# Reading a minibinder's interface with a molybdate-binding domain

The binder covers a surface of strands, loops and helix edges that includes both ends of the target chain. The target is a DNA-binding/molybdate-binding domain-containing protein, and the 83-residue minibinder meets it with two helices and their connecting loop.

Target sequence: MKVSARNQLVGKVVDIIEGAVNNEVILSLAHGEKLATIITKESCDTLHIKKDGEAIAIIKAPWVVLALPDCGLNFSARNQFTGKVTHLSQGAVNSTVHLETTKGLELTAVITNESLQEMQLAKGSEVLALVKASSVIVATRK

Starting binder: SLNLSSEEERELAIKAIKKMIEGYEVDLEYYNEELKDIKDMMENGLLYAAEYDPHEEYEEYAAQREQVKAMLRLLRRMLKALQ

Predicted complex (target, then binder):
């Protein structure tokens, strides 16, 4: 299985919420998943972001945070996906964790081997994937 | 108590070094794929938000890959010396 340090997710812009400095851009992804992003107003202009347009969300795998669904914490991350681990690739210090959300979206995370062991993750484990809206890299076709 | 012959100590060292090599080989593949992906991002005709600089990211991952390569060279020399 390919080892990857990022997620590249094609989406459709379904909402743009203007702020003073930044805009919140909501994407509809595969399988009906939604993704909130936060980018500067300047970037919205240079990327030509508009409702119903295509955008690509890039999320580096180390920036996908994994939690156990029953850990008893509430999270401030705007994007929270329940899913299951489909594959693990263990390196010297870190492991790449492939997961599928309950709606069928594939995501990749990278966590430390210590965290993997503490969480007792294995293929089939339920996980909560957390992505901060400000951590999403947004791109559009030229 | 741990009363190992020099041959038993040598075999434990070989086993430990082989396991470390396996882990760093996975890390090397990770960085190789990431660097290829970043290079593709620089050449794929997409516009990126101004906050993201793929050239800076490439340099960061390339430096990490060089550290992994250096570790693998060391571990492979150690393994050869023990065998």
């Amino acid at each position: 299985m390919k080892v990857s340090a990022r997620n590249q997710l094609v989406g459709k812009v379904v909402d743009i919420i203007e702020g003073a400095v930044n805009n919140e851009v909501i994407l509809s992804l595969a399988h009906g998943e939604k993704l909130a992003t936060i980018i500067t107003k300047e970037s919205c202009d240079t990327l030509h972001i508009k409702k119903d347009g295509e955008a690509i969300a890039i999320i580096k795998a180390p920036w996908v945070v994994l939690a156990l669904p029953d850990c008893g914490l509430n999270f401030s991350a705007r994007n929270q996906f329940t899913g299951k681990v489909t594959h693990l690739s263990q390196g010297a210090v870190n492991s790449t964790v492939h997961l599928e959300t309950t709606k069928g979206l594939e995501l990749t995370a990278v966590i430390t081997n210590e965290s993997l062991q503490e969480m007792q993750l294995a293929k089939g484990s339920e996980v909560l994937a957390l992505v901060k809206a400000s951590s999403v890299i947004v791109a559009t076709r030229k | 108590s741990l009363n190992l012959s020099s041959e038993e100590e040598r075999e434990l060292a070989i086993k430990a070094i082989k396991k470390m090599i396996e882990g760093y080989e996975v890390d090397l593949e990770y960085y190789n794929e990431e660097l290829k992906d970043i290079k593709d991002m620089m050449e794929n005709g997409l516009l990126y938000a101004a906050e993201y600089d793929p050239h800076e990211e490439y340099e960061e991952y390339a430096a990490q890959r060089e550290q992994v390569k250096a570790m693998l060279r060391l571990l492979r020399r150690m393994l050869k010396a023990l065998q």

All structures and binding effects here come from computation, not experiment. Each mutant is compared with the template, the best design so far, and its substitutions are carried forward only where stated.

## Helix 1 and the connecting loop

What happens to binding with G23A and Y52N?

Result: It is predicted to weaken. In the template, binder Gly23 forms a backbone hydrogen bond with target Ala92, and the loop's Tyr52 rests on target Ile137. The mutant has no reliable pose, so crowding by alanine and loss of the ring are only possible causes.

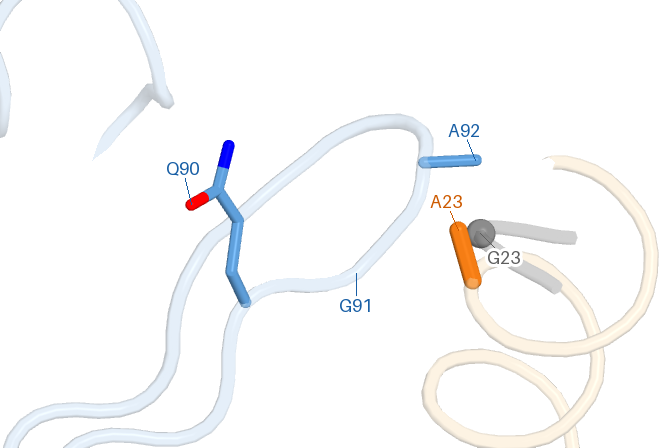
G23A near target Gln90, Gly91 and Ala92, with the old side chain gray, the new one orange and target residues blue. These views use one predicted model apiece and draw its polar contacts as dashes; the text goes by what most predictions agree on, which may be fewer bonds.

Does A49H make binding tighter, looser or the same?

Result: Looser, by prediction. Binder Ala49 pairs its backbone with target Val138. The histidine mutant cannot be placed confidently; perhaps a ring is too bulky so close to the target strand.

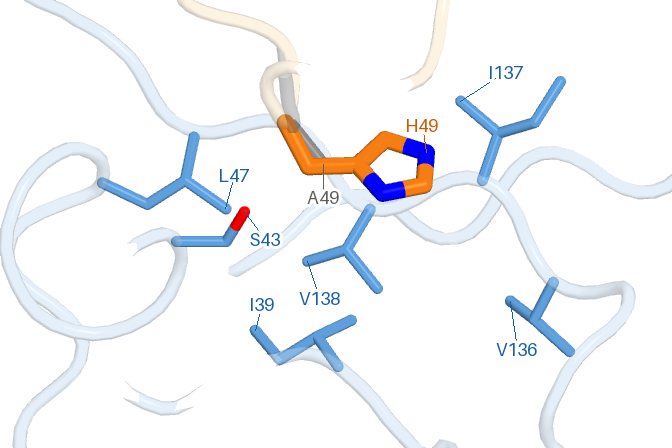
A49H near target Ser43, Leu47, Ile137 and Val138.

Are Y30R and E34L likely to reinforce the interaction?

Result: No, they are predicted to undermine it. On helix 1, Tyr30 covers target Val3, Ser4, Ala5 and Val110, while Glu34 touches Ala5. Arginine may suit that largely nonpolar patch poorly, but the pose is uncertain and neither substitution is isolated.

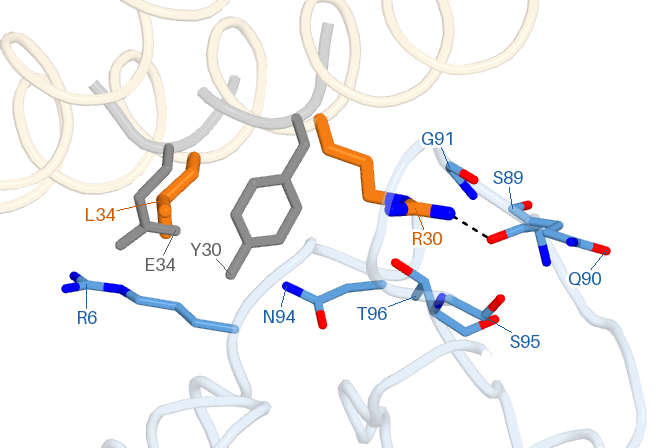
Y30R and E34L with target Arg6, Gln90, Asn94 and Thr96.

Suppose D37E and L46E were present: would the binder be poorer?

Result: No, it is modelled as about equally good. Binder position 37 swaps a salt bridge with target Lys2 for one with Arg6. Glu46 gives up leucine's packing on target Ile56 and residues 139–141 but bonds to the Lys142 backbone. The backbone bond to target Thr140 passes from binder Leu47 to Tyr48, so gains may offset losses.

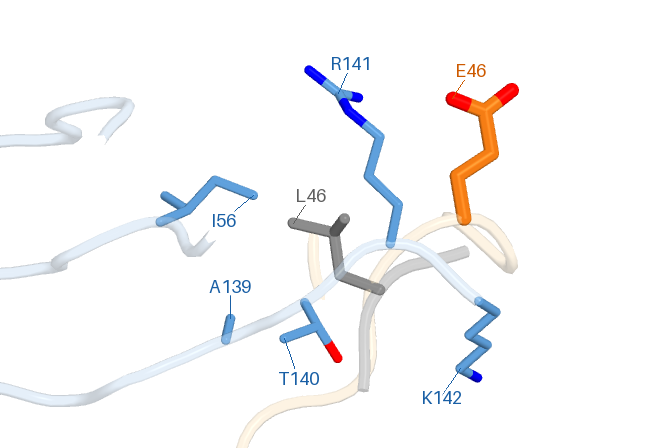
L46E beside target Ile56 and Ala139 through Lys142.

How would you characterise binding with Y30F and L47R?

Result: Impaired, in the prediction. Binder Tyr30 loses its hydroxyl, and arginine replaces Leu47, which bonds to the target Thr140 backbone and lies against Lys142. Like charges could repel there, though no dependable pose shows it.

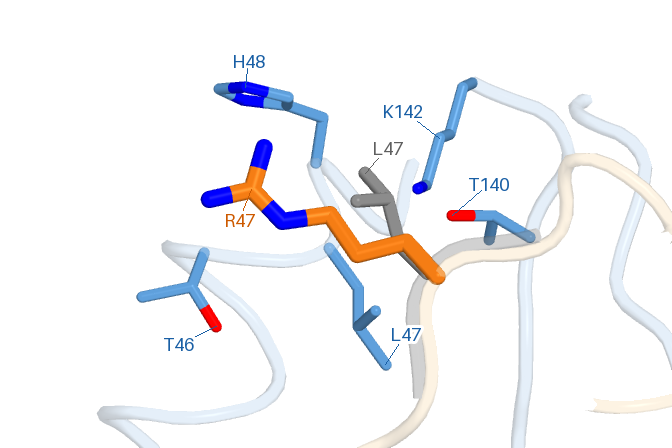
L47R near target Thr46, Leu47, His48 and Lys142.

Should L47M go into an affinity-maturation round?

Result: No, it is expected to weaken binding. Even alone, this mild change leaves the pose uncertain. Leucine's branched shape may fit against target Lys142 better than flexible methionine does.

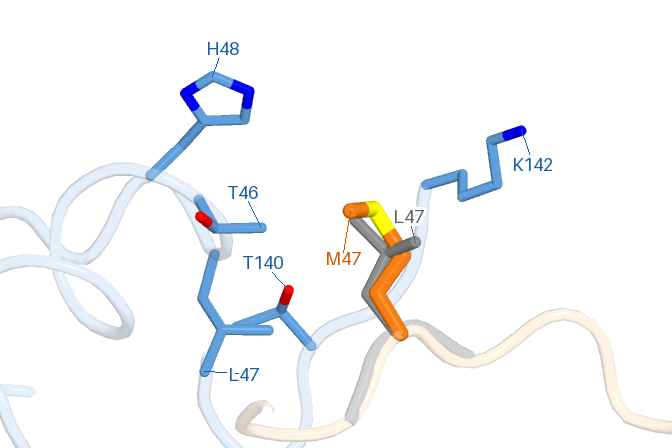
L47M near target Thr46, Leu47, His48 and Lys142.

## Around target Arg6 and the terminal strand

What happens with E29L and E34L?

Result: Predicted binding improves, and this mutant becomes the template. Binder position 29 lets go of target Val3, while Leu34 packs against both Ala5 and Arg6. Binder Tyr52 gains a hydrogen bond to Arg6, though Tyr30 loses Val3 and Ser4. Leucine plausibly suits alanine and arginine's hydrocarbon stem, but E34L also appeared in the weaker Y30R mutant and cannot take sole credit.

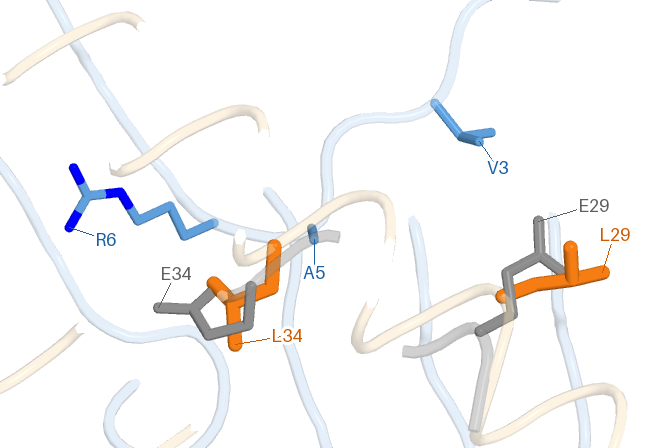
E34L and E29L with target Val3, Ala5 and Arg6.

What is your verdict on L46I with A49G?

Result: Tighter, as computed, and both join the template. Binder Ile46 keeps only target Arg141 of leucine's partners, and Gly49 loses the Val138 backbone bond, merely grazing the target. Binder Met41 gains target Ile56. The loop may settle differently, but these thinner contacts do not readily explain the gain.

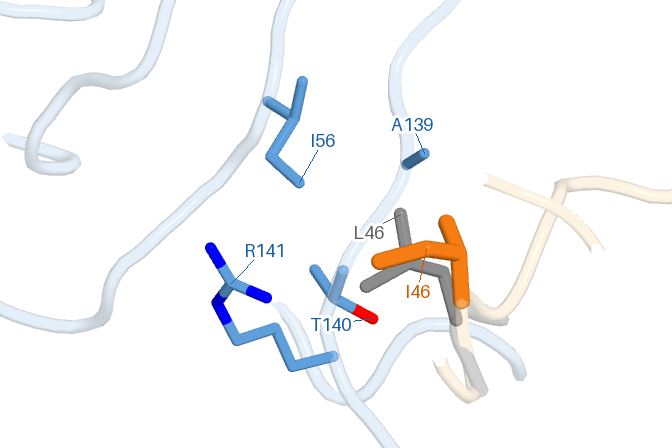
L46I beside target Ile56, Ala139, Thr140 and Arg141.

Would I38F and Y52H reinforce the interaction?

Result: No, predicted binding is far weaker, with no trustworthy pose. Binder Ile38 only brushes target Arg6, whereas Tyr52 hydrogen-bonds to it and packs on Ile137. Shorter histidine may fail to serve both partners, or phenylalanine may crowd the site.

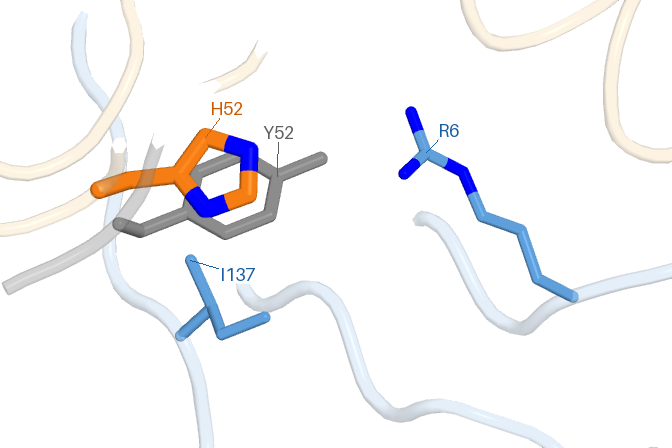
Y52H laid onto the template's pose, with target Arg6 and Ile137.

Would D37N and E57S make a poorer binder?

Result: Yes, a much poorer one by prediction, and its placement is uncertain. In this template, binder Asp37 skims target Ser4, Ala5, Arg6 and Gln8, and Glu57 on helix 2 forms a salt bridge with Arg6. Serine lacks the charge and reach for that bridge, a plausible cost.

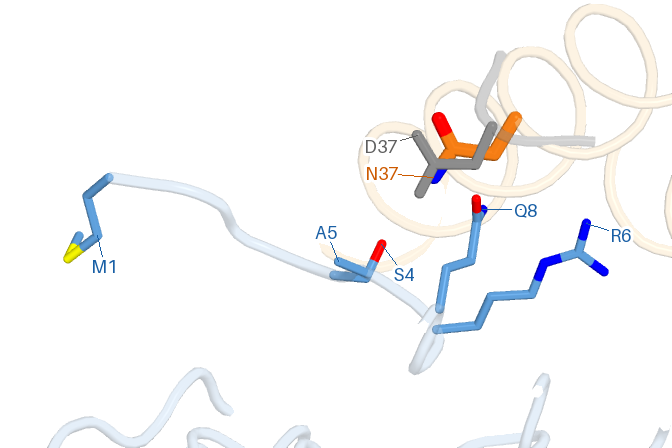
D37N near target Ser4, Ala5, Arg6 and Gln8.

## The loop and its flanking helices

How does binding fare with Y30F and L47E?

Result: It is modelled as impaired. Binder Phe30 still covers target Ala5 and Val110. Glu47 keeps the Thr140 backbone bond and adds a salt bridge to target Lys142. The contacts do not explain the decline, and show that an added charge pair guarantees nothing.

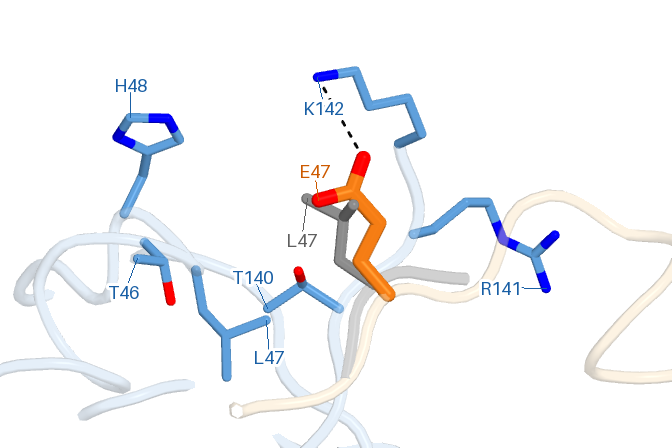
L47E with target His48, Thr140, Arg141 and Lys142.

Do E51N and Y61D belong in a maturation round?

Result: They are optional, since predicted binding hardly moves. Binder position 51 loses its hydrogen bond to target Ser43, and position 61 on helix 2 loses a faint touch on Lys60. Both contacts seem dispensable.

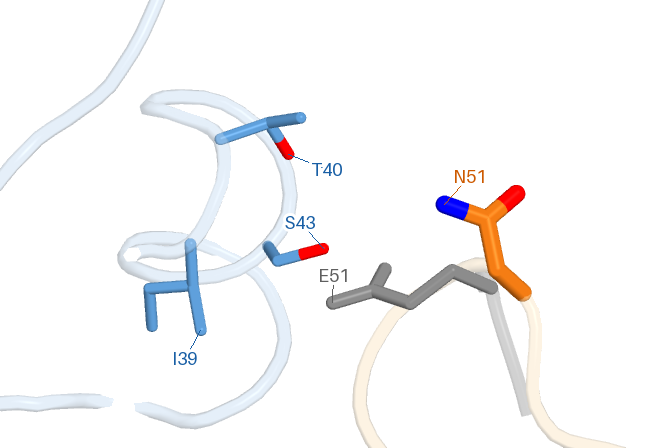
E51N near target Ile39, Thr40 and Ser43.

What happens if we go with V26T and G45D?

Result: Predicted binding is roughly unchanged. Binder Thr26, shaped much like valine, keeps its place on target Ser89, Gln90 and Gly91. Asp45 retains the backbone bond to target Lys142 and adds packing there, to no evident benefit.

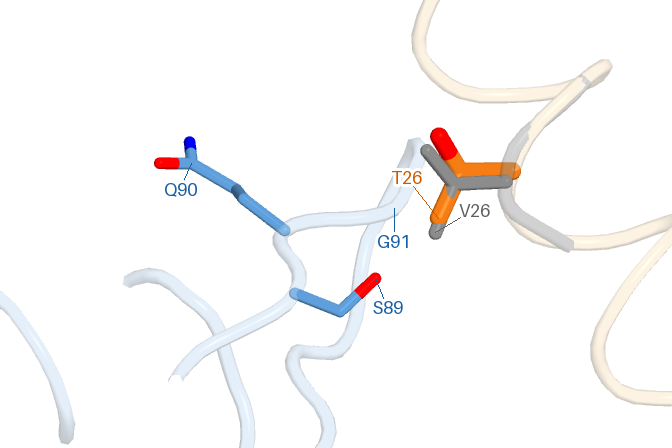
V26T against target Ser89, Gln90 and Gly91.

Is binding tighter, looser or the same with G45L and Y52V?

Result: Far looser in the model, with no reliable pose. Valine cannot reproduce binder Tyr52's hydrogen bond to target Arg6. Leucine might also disturb the loop where Gly45 bonds to target Lys142, although aspartate was tolerated there.

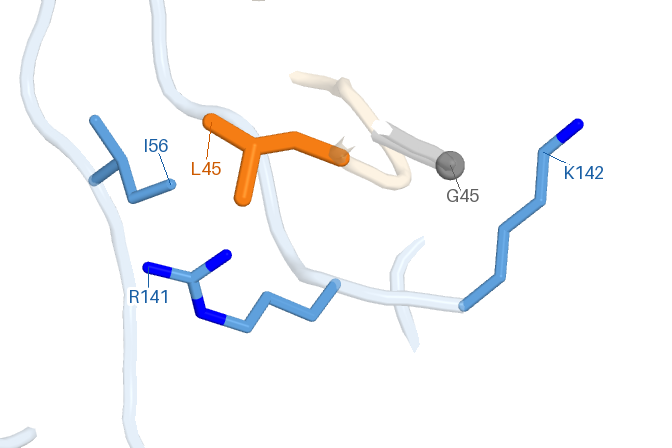
G45L laid onto the template's pose, with target Ile56, Arg141 and Lys142.

Are E33W and L47I likely to strengthen the interaction?

Result: No, they are expected to weaken it. Binder Trp33 packs on target Ala5, which glutamate only grazed. Ile47 keeps leucine's contacts and also reaches the target's own Leu47, while binder Asp37 gains hydrogen bonds to target Ser4 and Ala5. These additions leave the loss unexplained.

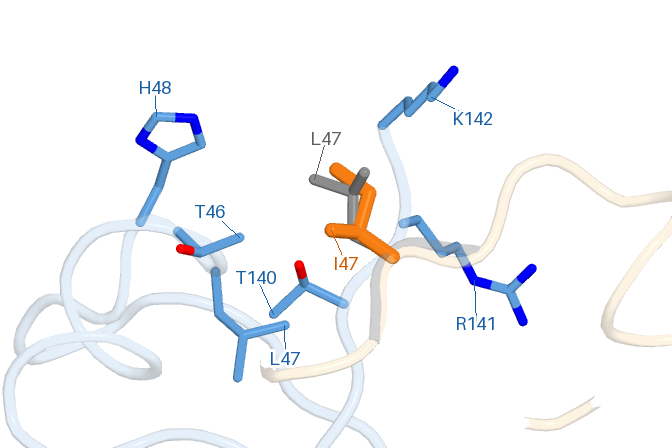
L47I with target Thr46, Leu47, His48 and Lys142.

Suppose L47E and E57L were present: would binding suffer?

Result: Yes, heavily, by prediction, and the pose is doubtful. Binder position 47 again puts an acid near target Lys142, while leucine at 57 cannot form the salt bridge with target Arg6. The steep fall echoes the E57S mutant, suggesting that this bridge matters.

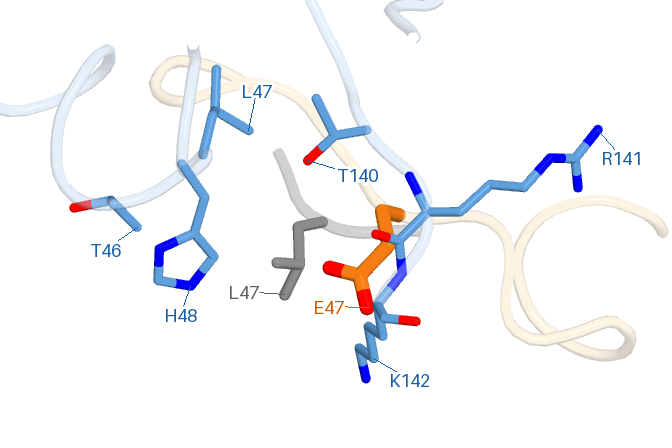
L47E laid onto the template's pose, with target Thr140, Arg141 and Lys142.

## The face of helix 1

How would you describe binding with D37M?

Result: Improved, as modelled, and Met37 enters the template. Where aspartate barely reached target Ser4, Ala5, Arg6 and Gln8, methionine packs against all four, and binder Glu33 now rests on Ala5. This substitution stands alone, so the gain is its own, probably because a long nonpolar chain fills the space better.

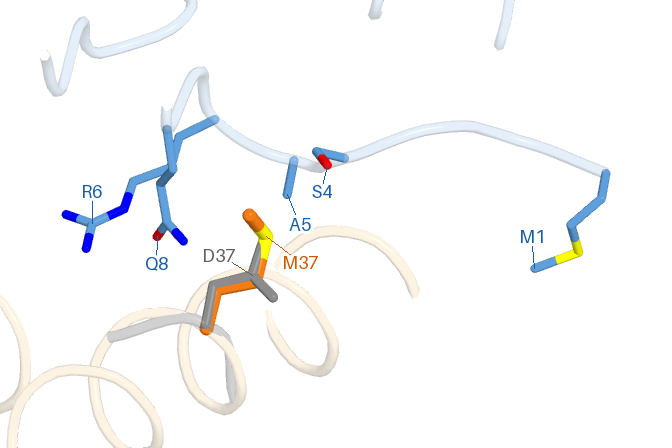
D37M against target Ser4, Ala5, Arg6 and Gln8.

Should L34Y and L47H go forward for maturation?

Result: No, predicted binding drops sharply. Binder Tyr34 still meets target Ala5 and Arg6, and His47 keeps Thr140 and Lys142. However, a hydrogen bond that binder Tyr30 makes to the Ala5 backbone in this template disappears. The rings may fit less well, though the contacts hardly explain so large a drop.

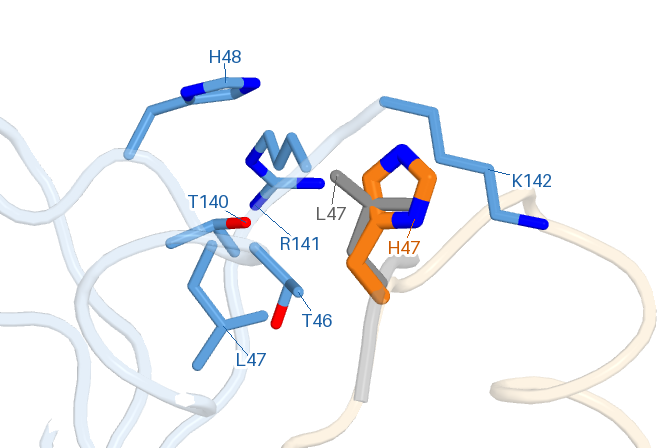
L47H with target His48, Thr140, Arg141 and Lys142.

What happens to binding with G23L and Y30F?

Result: It is computed to weaken. Binder Leu23 packs on target Gln90, Gly91 and Ala92 but loses glycine's backbone bond to Ala92. Phe30 keeps its packing yet lacks the hydroxyl to bond with target Ala5. Either loss could be responsible.

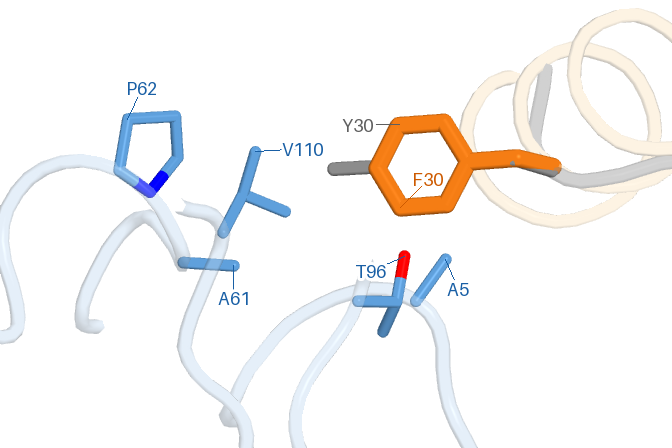
Y30F near target Ala5, Pro62, Thr96 and Val110.

## What this surface wants

The best design carries E29L, E34L, D37M, L46I and A49G. It is predicted to bind far better than the start, with a confidently modelled interface.

Final binder: SLNLSSEEERELAIKAIKKMIEGYEVDLLYYNELLKMIKDMMENGILYGAEYDPHEEYEEYAAQREQVKAMLRLLRRMLKALQ

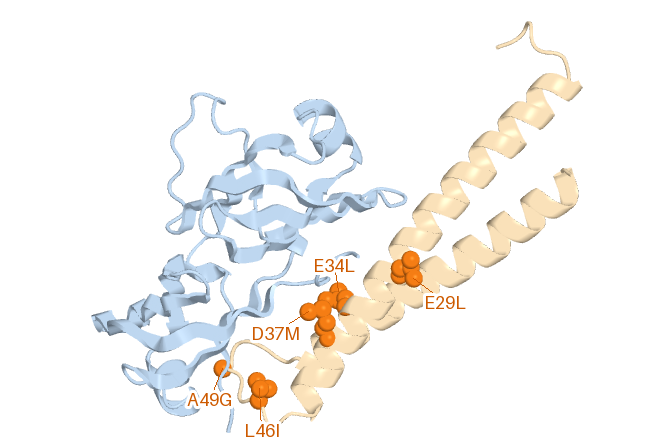
The final complex, with the target pale blue, the binder pale orange and side chains that differ from the start as orange spheres.

The predictions favor nonpolar packing over target Ser4 to Gln8, supplied by binder Leu34 and Met37, with Met41 reaching on to Ile56 and Ile58. They also favor polar partners for target Arg6, namely binder Tyr52 and Glu57. Gly23 and Tyr30 appear worth keeping for their hydrogen bonds to the target backbone. Apart from Met37, these preferences come from paired substitutions or contacts alone.

In the binder loop, the models favor backbone bonds to target Thr140 and Lys142, a small residue at 49, and leucine at 47, where every replacement appeared in a mutant predicted to be weaker. Binder positions 26, 51 and 61 seem more forgiving. The predictions argue against bulk at 49, against removing Arg6's partners, and against trusting a substitution merely because it adds contacts.